Scientist: The target is a Paenibacillus protein containing a MmyB-like transcription regulator ligand binding domain. Its site combines a β-sheet edge with neighboring helices.

Target sequence: MMSPTLQRILDYLCPCPAFIADRRCNIIGWNKAASAVTSSIGPIGSEERNIVWLSFMRQEMRELVVNWEDFAKDFLTIFRNYYGQYSGDPWYADFTELCGRVSPQFSQLWQHGDLPTTAPVTVRELNHPEAGNMRFEITSFQVYAHADLRCCVYTPLPESETESKMRWLMKDIS

Starting minibinder: SRRRILLIILRALLRALRKSGKGDDTVKVVFFNNSASRVIFDIPPSADDDEDLERFLEDRFSRSF

Predicted starting complex, target first:
């Protein structure tokens, strides 16, 4: 459950896009910078607000994220770790089966998901339809007092135009 | 870069906790290199300006991130 403190953390991170996800990878909160950078994805119902689901089922996500496969593999790694840790929760098996039925790419990456990464991906590149190319460094941390919540933060790469593009996008939100 | 990012995150976290009236002891924050790695910081409650946080990170950055 989102709290005022958790929302303040997200808000103080602006202009860095940031969101908080739970152990099932459900997105429980986000800041205005995240809304601005993902504005092209369109309406997302509360039952679809899951980063694994959005990564595989929304074409707009594939069009937004350069090197989408690496992006998807990173969140599958997170999902696998929680699945293993909470294997007594039947939701994980049900969700995995559903994703595999709907997405051949999920099925393929899931079946071969123990592939090693040679290095952590520290930079995420986006092709935003209005702002163009944007590059971020990715950091995530466990939210204080809440072991099962993870905050993901996208920090504009220094010496790039990304921060000014973020400020421009945020002026157009409302 | 890594130091700058941690400063951004820690400043936001400390500001939010203090506005909530949670001025307790050390704040524990766990950072992930990737989904498999954890690095833990115990941030003292007195670290609330950039110079304090930068000094705190100098000791941890050379070993943890």
């Amino acid at each position: 459950m989102m709290s005022p403190t958790l929302q303040r953390i997200l808000d103080y991170l602006c202009p860095c896009p940031a969101f908080i996800a739970d152990r099932r990878c459900n997105i429980i909160g986000w800041n205005k910078a995240a809304s601005a950078v993902t504005s092209s994805i369109g309406p997302i119902g509360s039952e679809e607000r899951n980063i694994v689901w959005l990564s595989f089922m929304r074409q707009e996500m594939r069009e937004l994220v350069v090197n989408w496969e690496d992006f998807a593999k990173d969140f599958l790694t997170i999902f696998r770790n929680y699945y293993g840790q909470y294997s007594g929760d039947p939701w994980y098996a049900d969700f995995t089966e559903l994703c595999g039925r709907v997405s051949p790419q999920f099925s393929q990456l899931w079946q071969h998901g123990d592939l090693p990464t040679t290095a952590p991906v520290t930079v995420r590149e986006l092709n935003h339809p209005e702002a163009g190319n944007m590059r971020f460094e990715i950091t995530s941390f466990q939210v204080y007092a809440h072991a099962d919540l993870r905050c993901c933060v996208y920090t504009p790469l220094p010496e790039s135009e990304t921060e000014s593009k973020m400020r421009w996008l945020m002026k157009d939100i409302s | 870069s890594r130091r700058r990012i941690l400063l951004i995150i820690l400043r936001a976290l400390l500001r939010a906790l203090r506005k909530s009236g949670k001025g307790d002891d050390t704040v524990k924050v766990v950072f992930f290199n990737n989904s498999a790695s954890r690095v833990i910081f115990d941030i003292p409650p007195s670290a609330d300006d950039d110079e304090d946080l930068e000094r705190f990170l100098e000791d941890r950055f050379s070993r943890s991130f």

Colleague: The binder's first helix lies across the target's sheet and helices, while its first strand pairs with target S140 and Q142. All structures and binding effects here are computed, not measured.

Scientist: What does L17G+R38T do?

Colleague: It is predicted to diminish binding. Helix residue L17 rests against target Y144, and glycine gives up that contact. Binder position 38 has no steady contact either way, so L17G is the likelier cause.

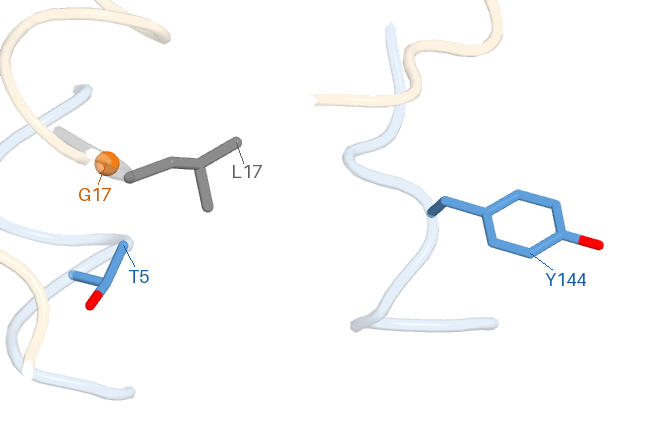
L17G near target T5 and Y144, with the old side chain gray, the new orange and target residues blue. In every panel, a dashed line is a polar contact in that particular model; some don't hold up in repeat predictions, and the text doesn't count them.

Scientist: And R4M+I9G?

Colleague: Predicted affinity falls sharply, and the binder cannot be placed reliably. Its helix gives up R4's salt bridge to target E137 and I9's packing against target T139, F141 and V153. Either loss could matter.

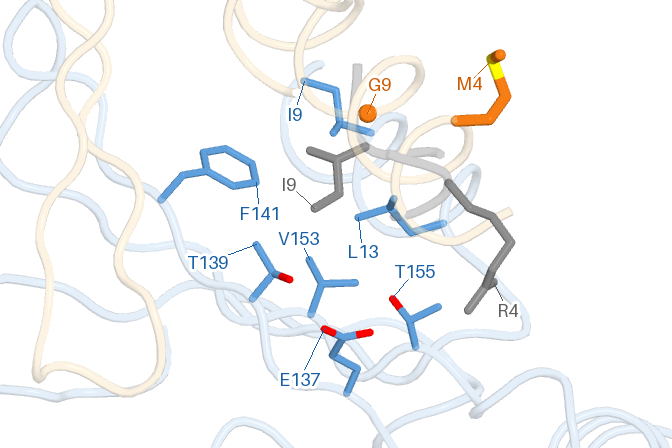
R4M+I9G with target E137, T139, F141 and V153.

Scientist: What about I9T+F32S?

Colleague: The calculation strongly disfavors it and finds no dependable pose. Strand residue F32 normally lies against target S140 through Q142 and R150. Smaller polar residues probably strip packing from both helix and strand.

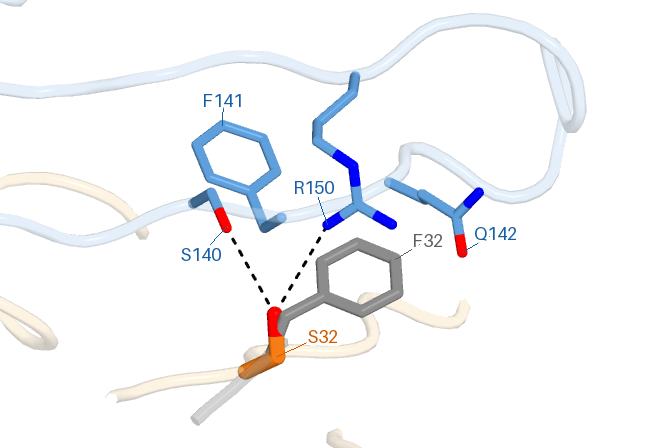
F32S with target S140, F141, Q142 and R150.

Scientist: How does A16D+F31Y fare?

Colleague: It comes out far behind in the prediction, its placement uncertain. Helix residue A16 nestles among target R8, I9 and Y12, where aspartate may be costly to bury. F31Y adds a hydroxyl near target T139 and F141, and may contribute.

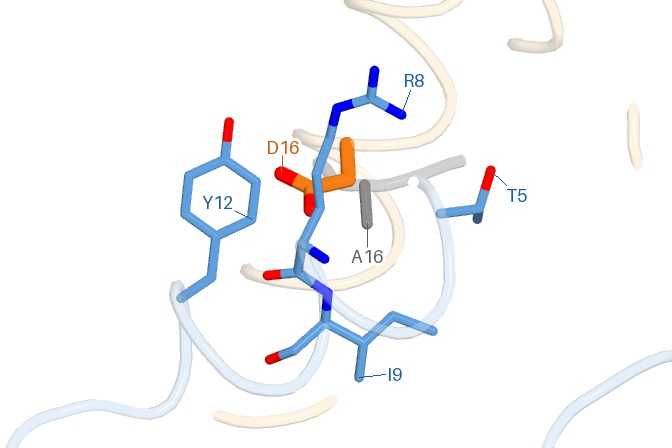
A16D laid onto the earlier pose, with target R8, I9 and Y12.

Scientist: And the loop mutations K22G+S35P?

Colleague: Predicted binding is about unchanged, so the starting design remains the incumbent. Binder K22 only grazes target Y144. S35's contacts with target T77 and I78 vanish, as does binder R4's salt bridge, suggesting these are dispensable.

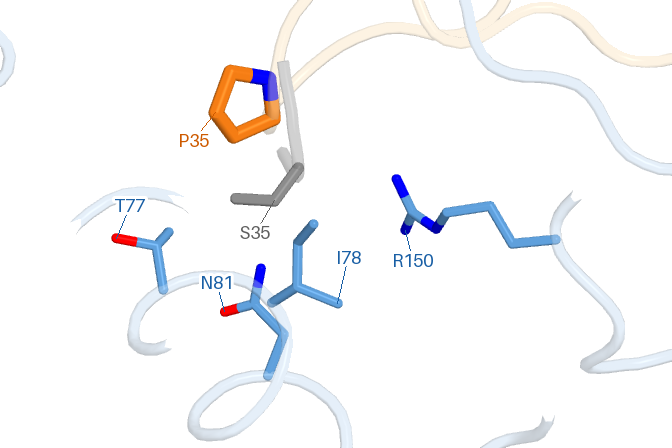
S35P with target T77, I78 and N81.

Scientist: What happens with L13V+K19D?

Colleague: Predicted affinity rises, making this variant the incumbent. On the helix, V13 keeps leucine's contact with target F141 and adds target I9. Position 19 trades packing against target R8 for a hydrogen bond to target Y12. A closer fit or less positive charge beside that arginine could each help.

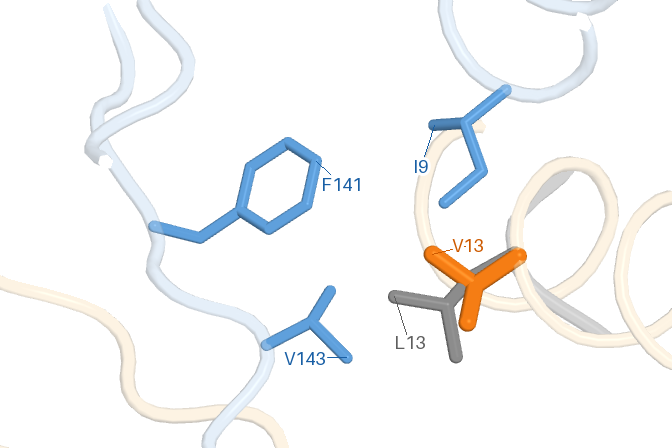
L13V with target I9, F141 and V143.

Scientist: Then L17Y+N33T?

Colleague: This is predicted to boost binding, and both mutations carry forward. In the incumbent, L17 merely brushes target T5, whereas the larger tyrosine settles against target T5 and V143. That plausibly explains the gain, since strand position 33 makes no lasting contact, though neither mutation is isolated.

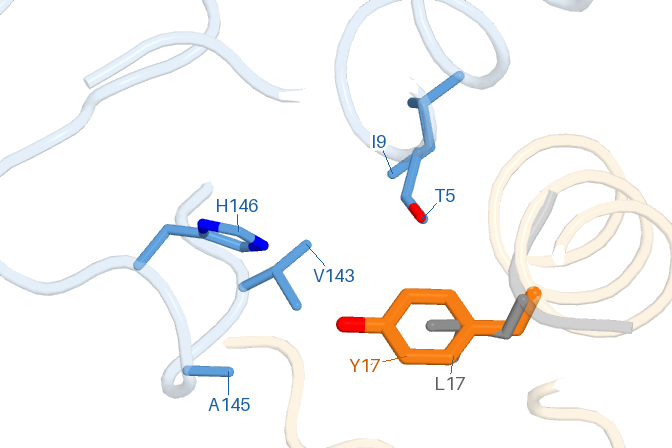
L17Y with target T5 and V143.

Scientist: What about V29P+F31K?

Colleague: It is inferior by the score. Both strand positions leave target F141, the pose shifts, and K31 replaces binder V30 in backbone pairing with target Q142. New contacts with target T5 and A145 apparently do not compensate.

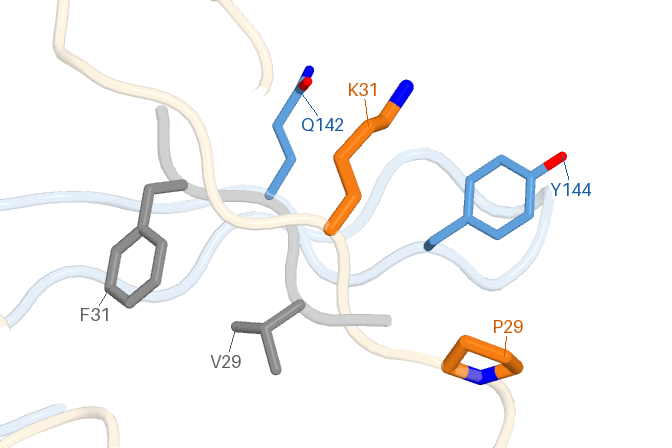
V29P+F31K with target Q142 and Y144, the old binder laid onto the new pose.

Scientist: And I8V+A16W?

Colleague: Predicted affinity falls steeply, with no trustworthy pose. Binder I8 only skims the target, while A16 sits close against the target's helix. Crowding by tryptophan is a reasonable suspicion.

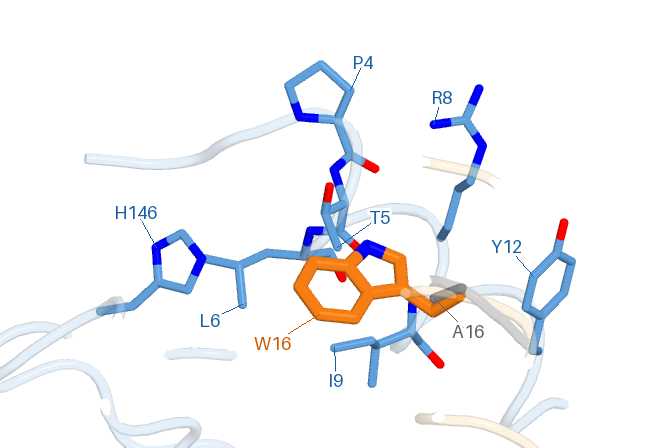
A16W laid onto the earlier pose, with target T5, R8, I9 and Y12.

Scientist: How about V30I+F32Y?

Colleague: It comes out roughly level in the prediction, and the incumbent stays. Both strand positions retain their backbone hydrogen bonds. Y32 still lies against target Q142 and R150, adding a hydrogen bond to Q142 but losing packing with target S140 and F141, perhaps an even exchange.

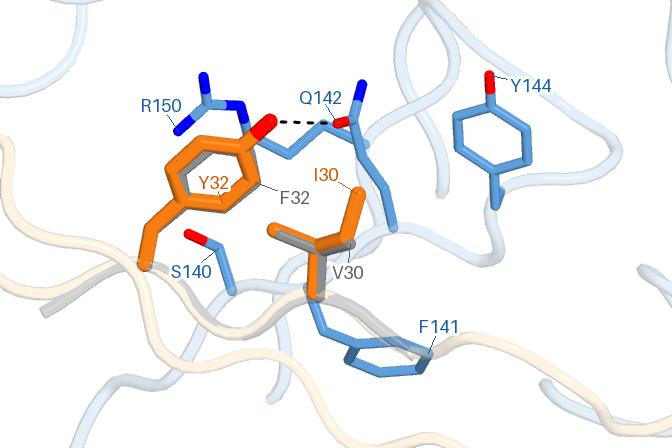
V30I+F32Y with target S140, Q142 and R150.

Scientist: What does S1A+F31P do?

Colleague: It is heavily disfavored by the calculation. Binder position 1 has no stable contact either way, but P31 loses the ring's packing against target T139 and F141. Proline also lacks a backbone NH and probably distorts the strand.

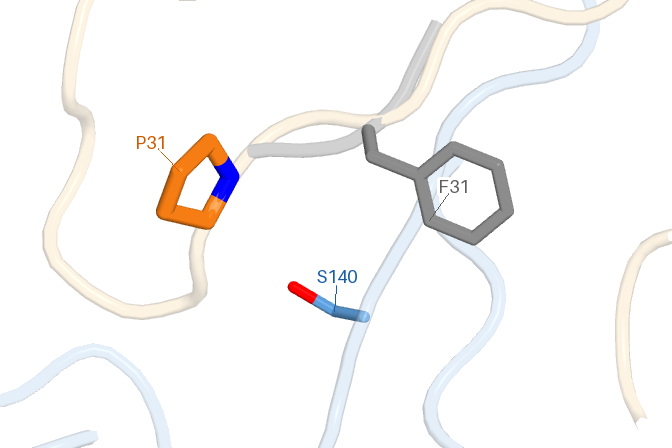
F31P with target S140, the old binder laid onto the new pose.

Scientist: And I5N+A47L?

Colleague: That variant comes out ahead in the prediction and becomes the incumbent. Helix residue I5 leans on target E137, T139 and T155. Asparagine keeps the T155 contact and hydrogen-bonds to E137, which may suit this polar patch better. Binder loop position 47 makes no steady contact, although an indirect effect is possible.

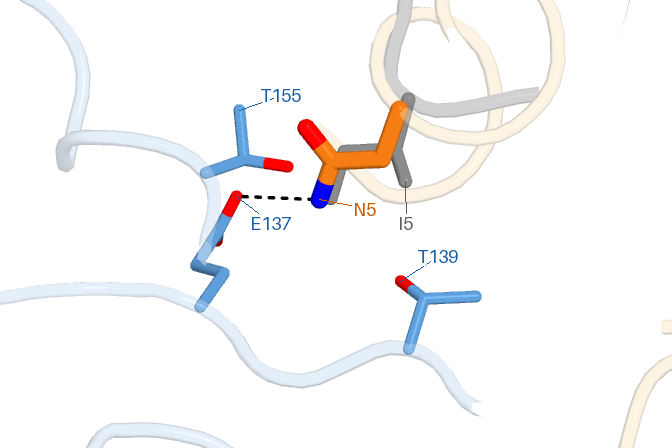
I5N with target E137, T139 and T155.

Scientist: What about R3V+V29P?

Colleague: It is far inferior by the score. Helix position 3 holds no target contact before or after. Strand residue V29 packs against target F141, which proline hardly reaches, and backbone strain may add to the cost.

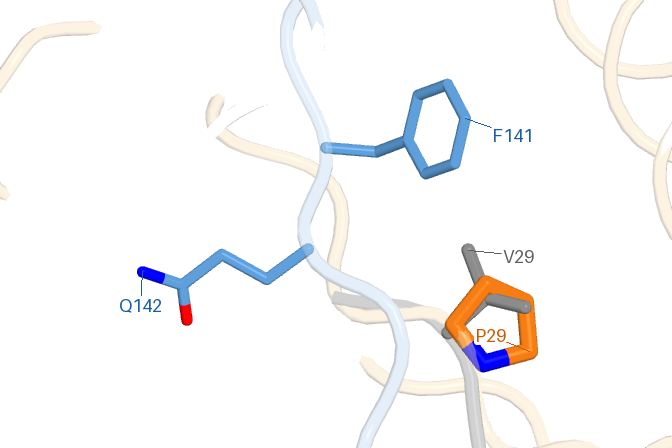
V29P with target F141 and Q142.

Scientist: How does V29P+F31K fare on this incumbent?

Colleague: It is predicted to diminish binding greatly. Again the pose moves, both positions lose target F141, and K31 pairs with target Q142. Binder helix residues Y17, D19 and S20 lose packing too.

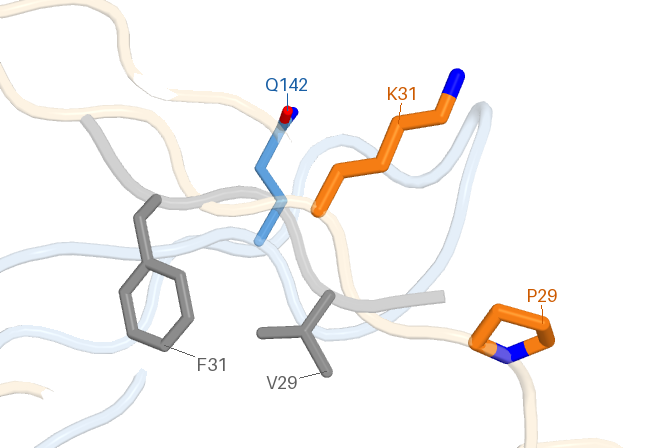
V29P+F31K with target Q142, the old binder laid onto the new pose.

Scientist: And N5Q+A16W?

Colleague: The calculation disfavors it. Q5 hydrogen-bonds to target T139 and the E137 backbone, and W16 newly reaches target T5, L6 and V143. However, binder V13 loses target I9, and Y17 loses target T5 and V143. Tryptophan seems to gain contacts at its neighbors' expense, though glutamine may share responsibility.

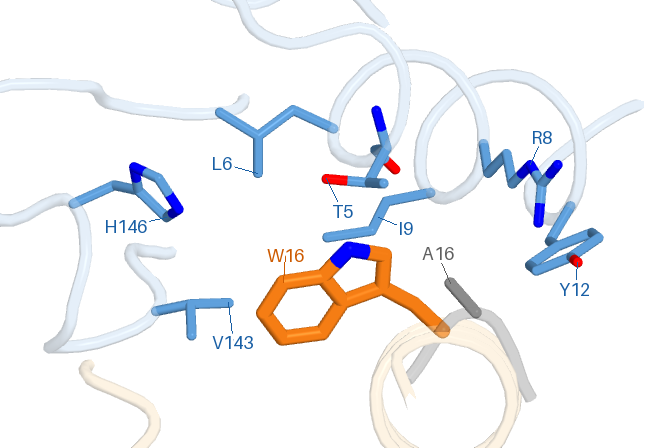
A16W with target T5, L6, I9, Y12 and V143.

Scientist: What happens with R15K+V29P?

Colleague: Predicted affinity falls a long way. Yet K15 keeps arginine's contact with target Y12, and P29 still meets target F141, so their own contacts do not explain it. Binder Y17, D19 and F31 each lose some packing, hinting that proline disturbs the wider fit.

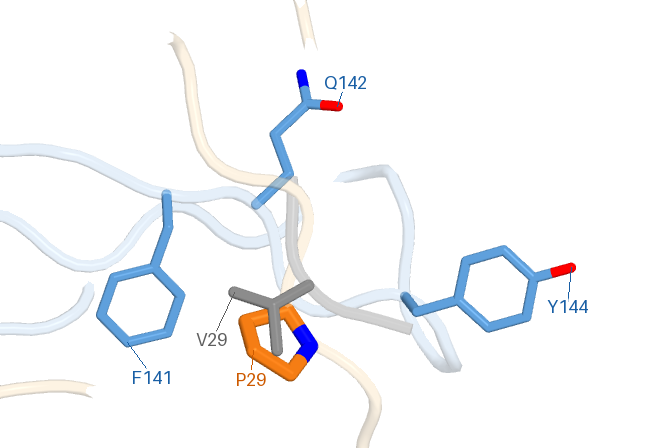
V29P with target F141, Q142 and Y144.

Scientist: And F31K+F32I?

Colleague: It comes out behind in the prediction. K31 retains target T139 but loses F141, while I32 keeps the backbone bond to target S140 without phenylalanine's packing. Strand pairing alone apparently cannot replace the rings.

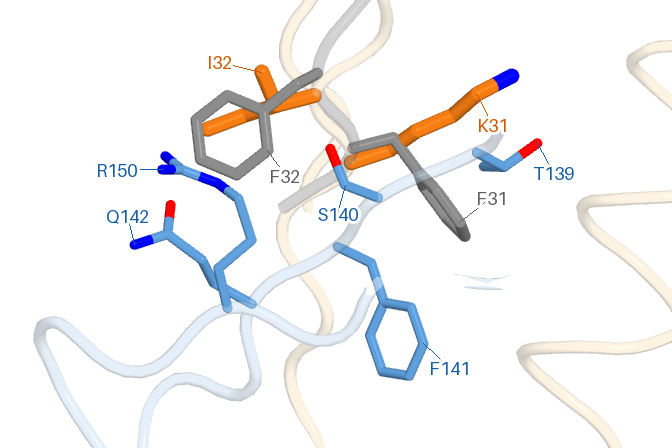
F31K+F32I with target T139, S140, F141 and R150.

Scientist: Which design is best overall?

Colleague: The one carrying I5N+L13V+L17Y+K19D+N33T+A47L. It is far superior to the start by the score, with a confidently predicted interface.

Its sequence: SRRRNLLIILRAVLRAYRDSGKGDDTVKVVFFTNSASRVIFDIPPSLDDDEDLERFLEDRFSRSF

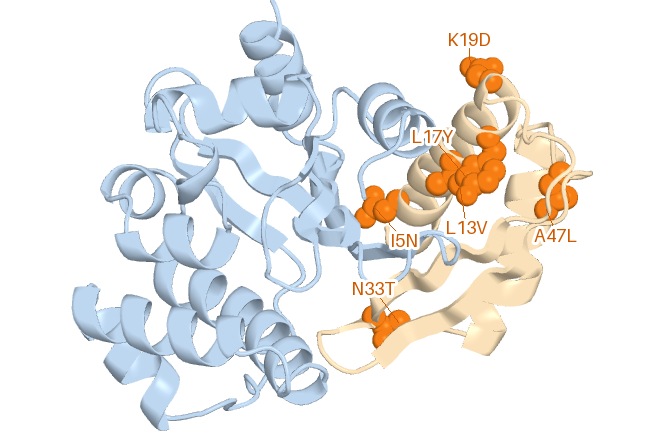
The final complex, target pale blue and binder pale orange, with side chains that differ from the start as orange spheres.

Scientist: So what does this target want from a binder?

Colleague: The predictions favor hydrophobic cover around target F141, supplied by binder I9, V13, V29, F31 and F32, with tyrosine tolerated at 32. They also favor a regular strand, with binder K28, V30 and F32 pairing with the backbone of target Y144, Q142 and S140.

Along the binder helix, the favored design has polar N5 by target E137, small A16 against the target helix, aromatic Y17 on target T5 and V143, and D19 accepting a hydrogen bond from target Y12. Because the mutations come in pairs, these individual preferences are inferences.

The predictions argue against proline at binder positions 29 or 31, lysine at 31, bulk or charge at 16, and shrinking the side chains at 9, 17 or 32.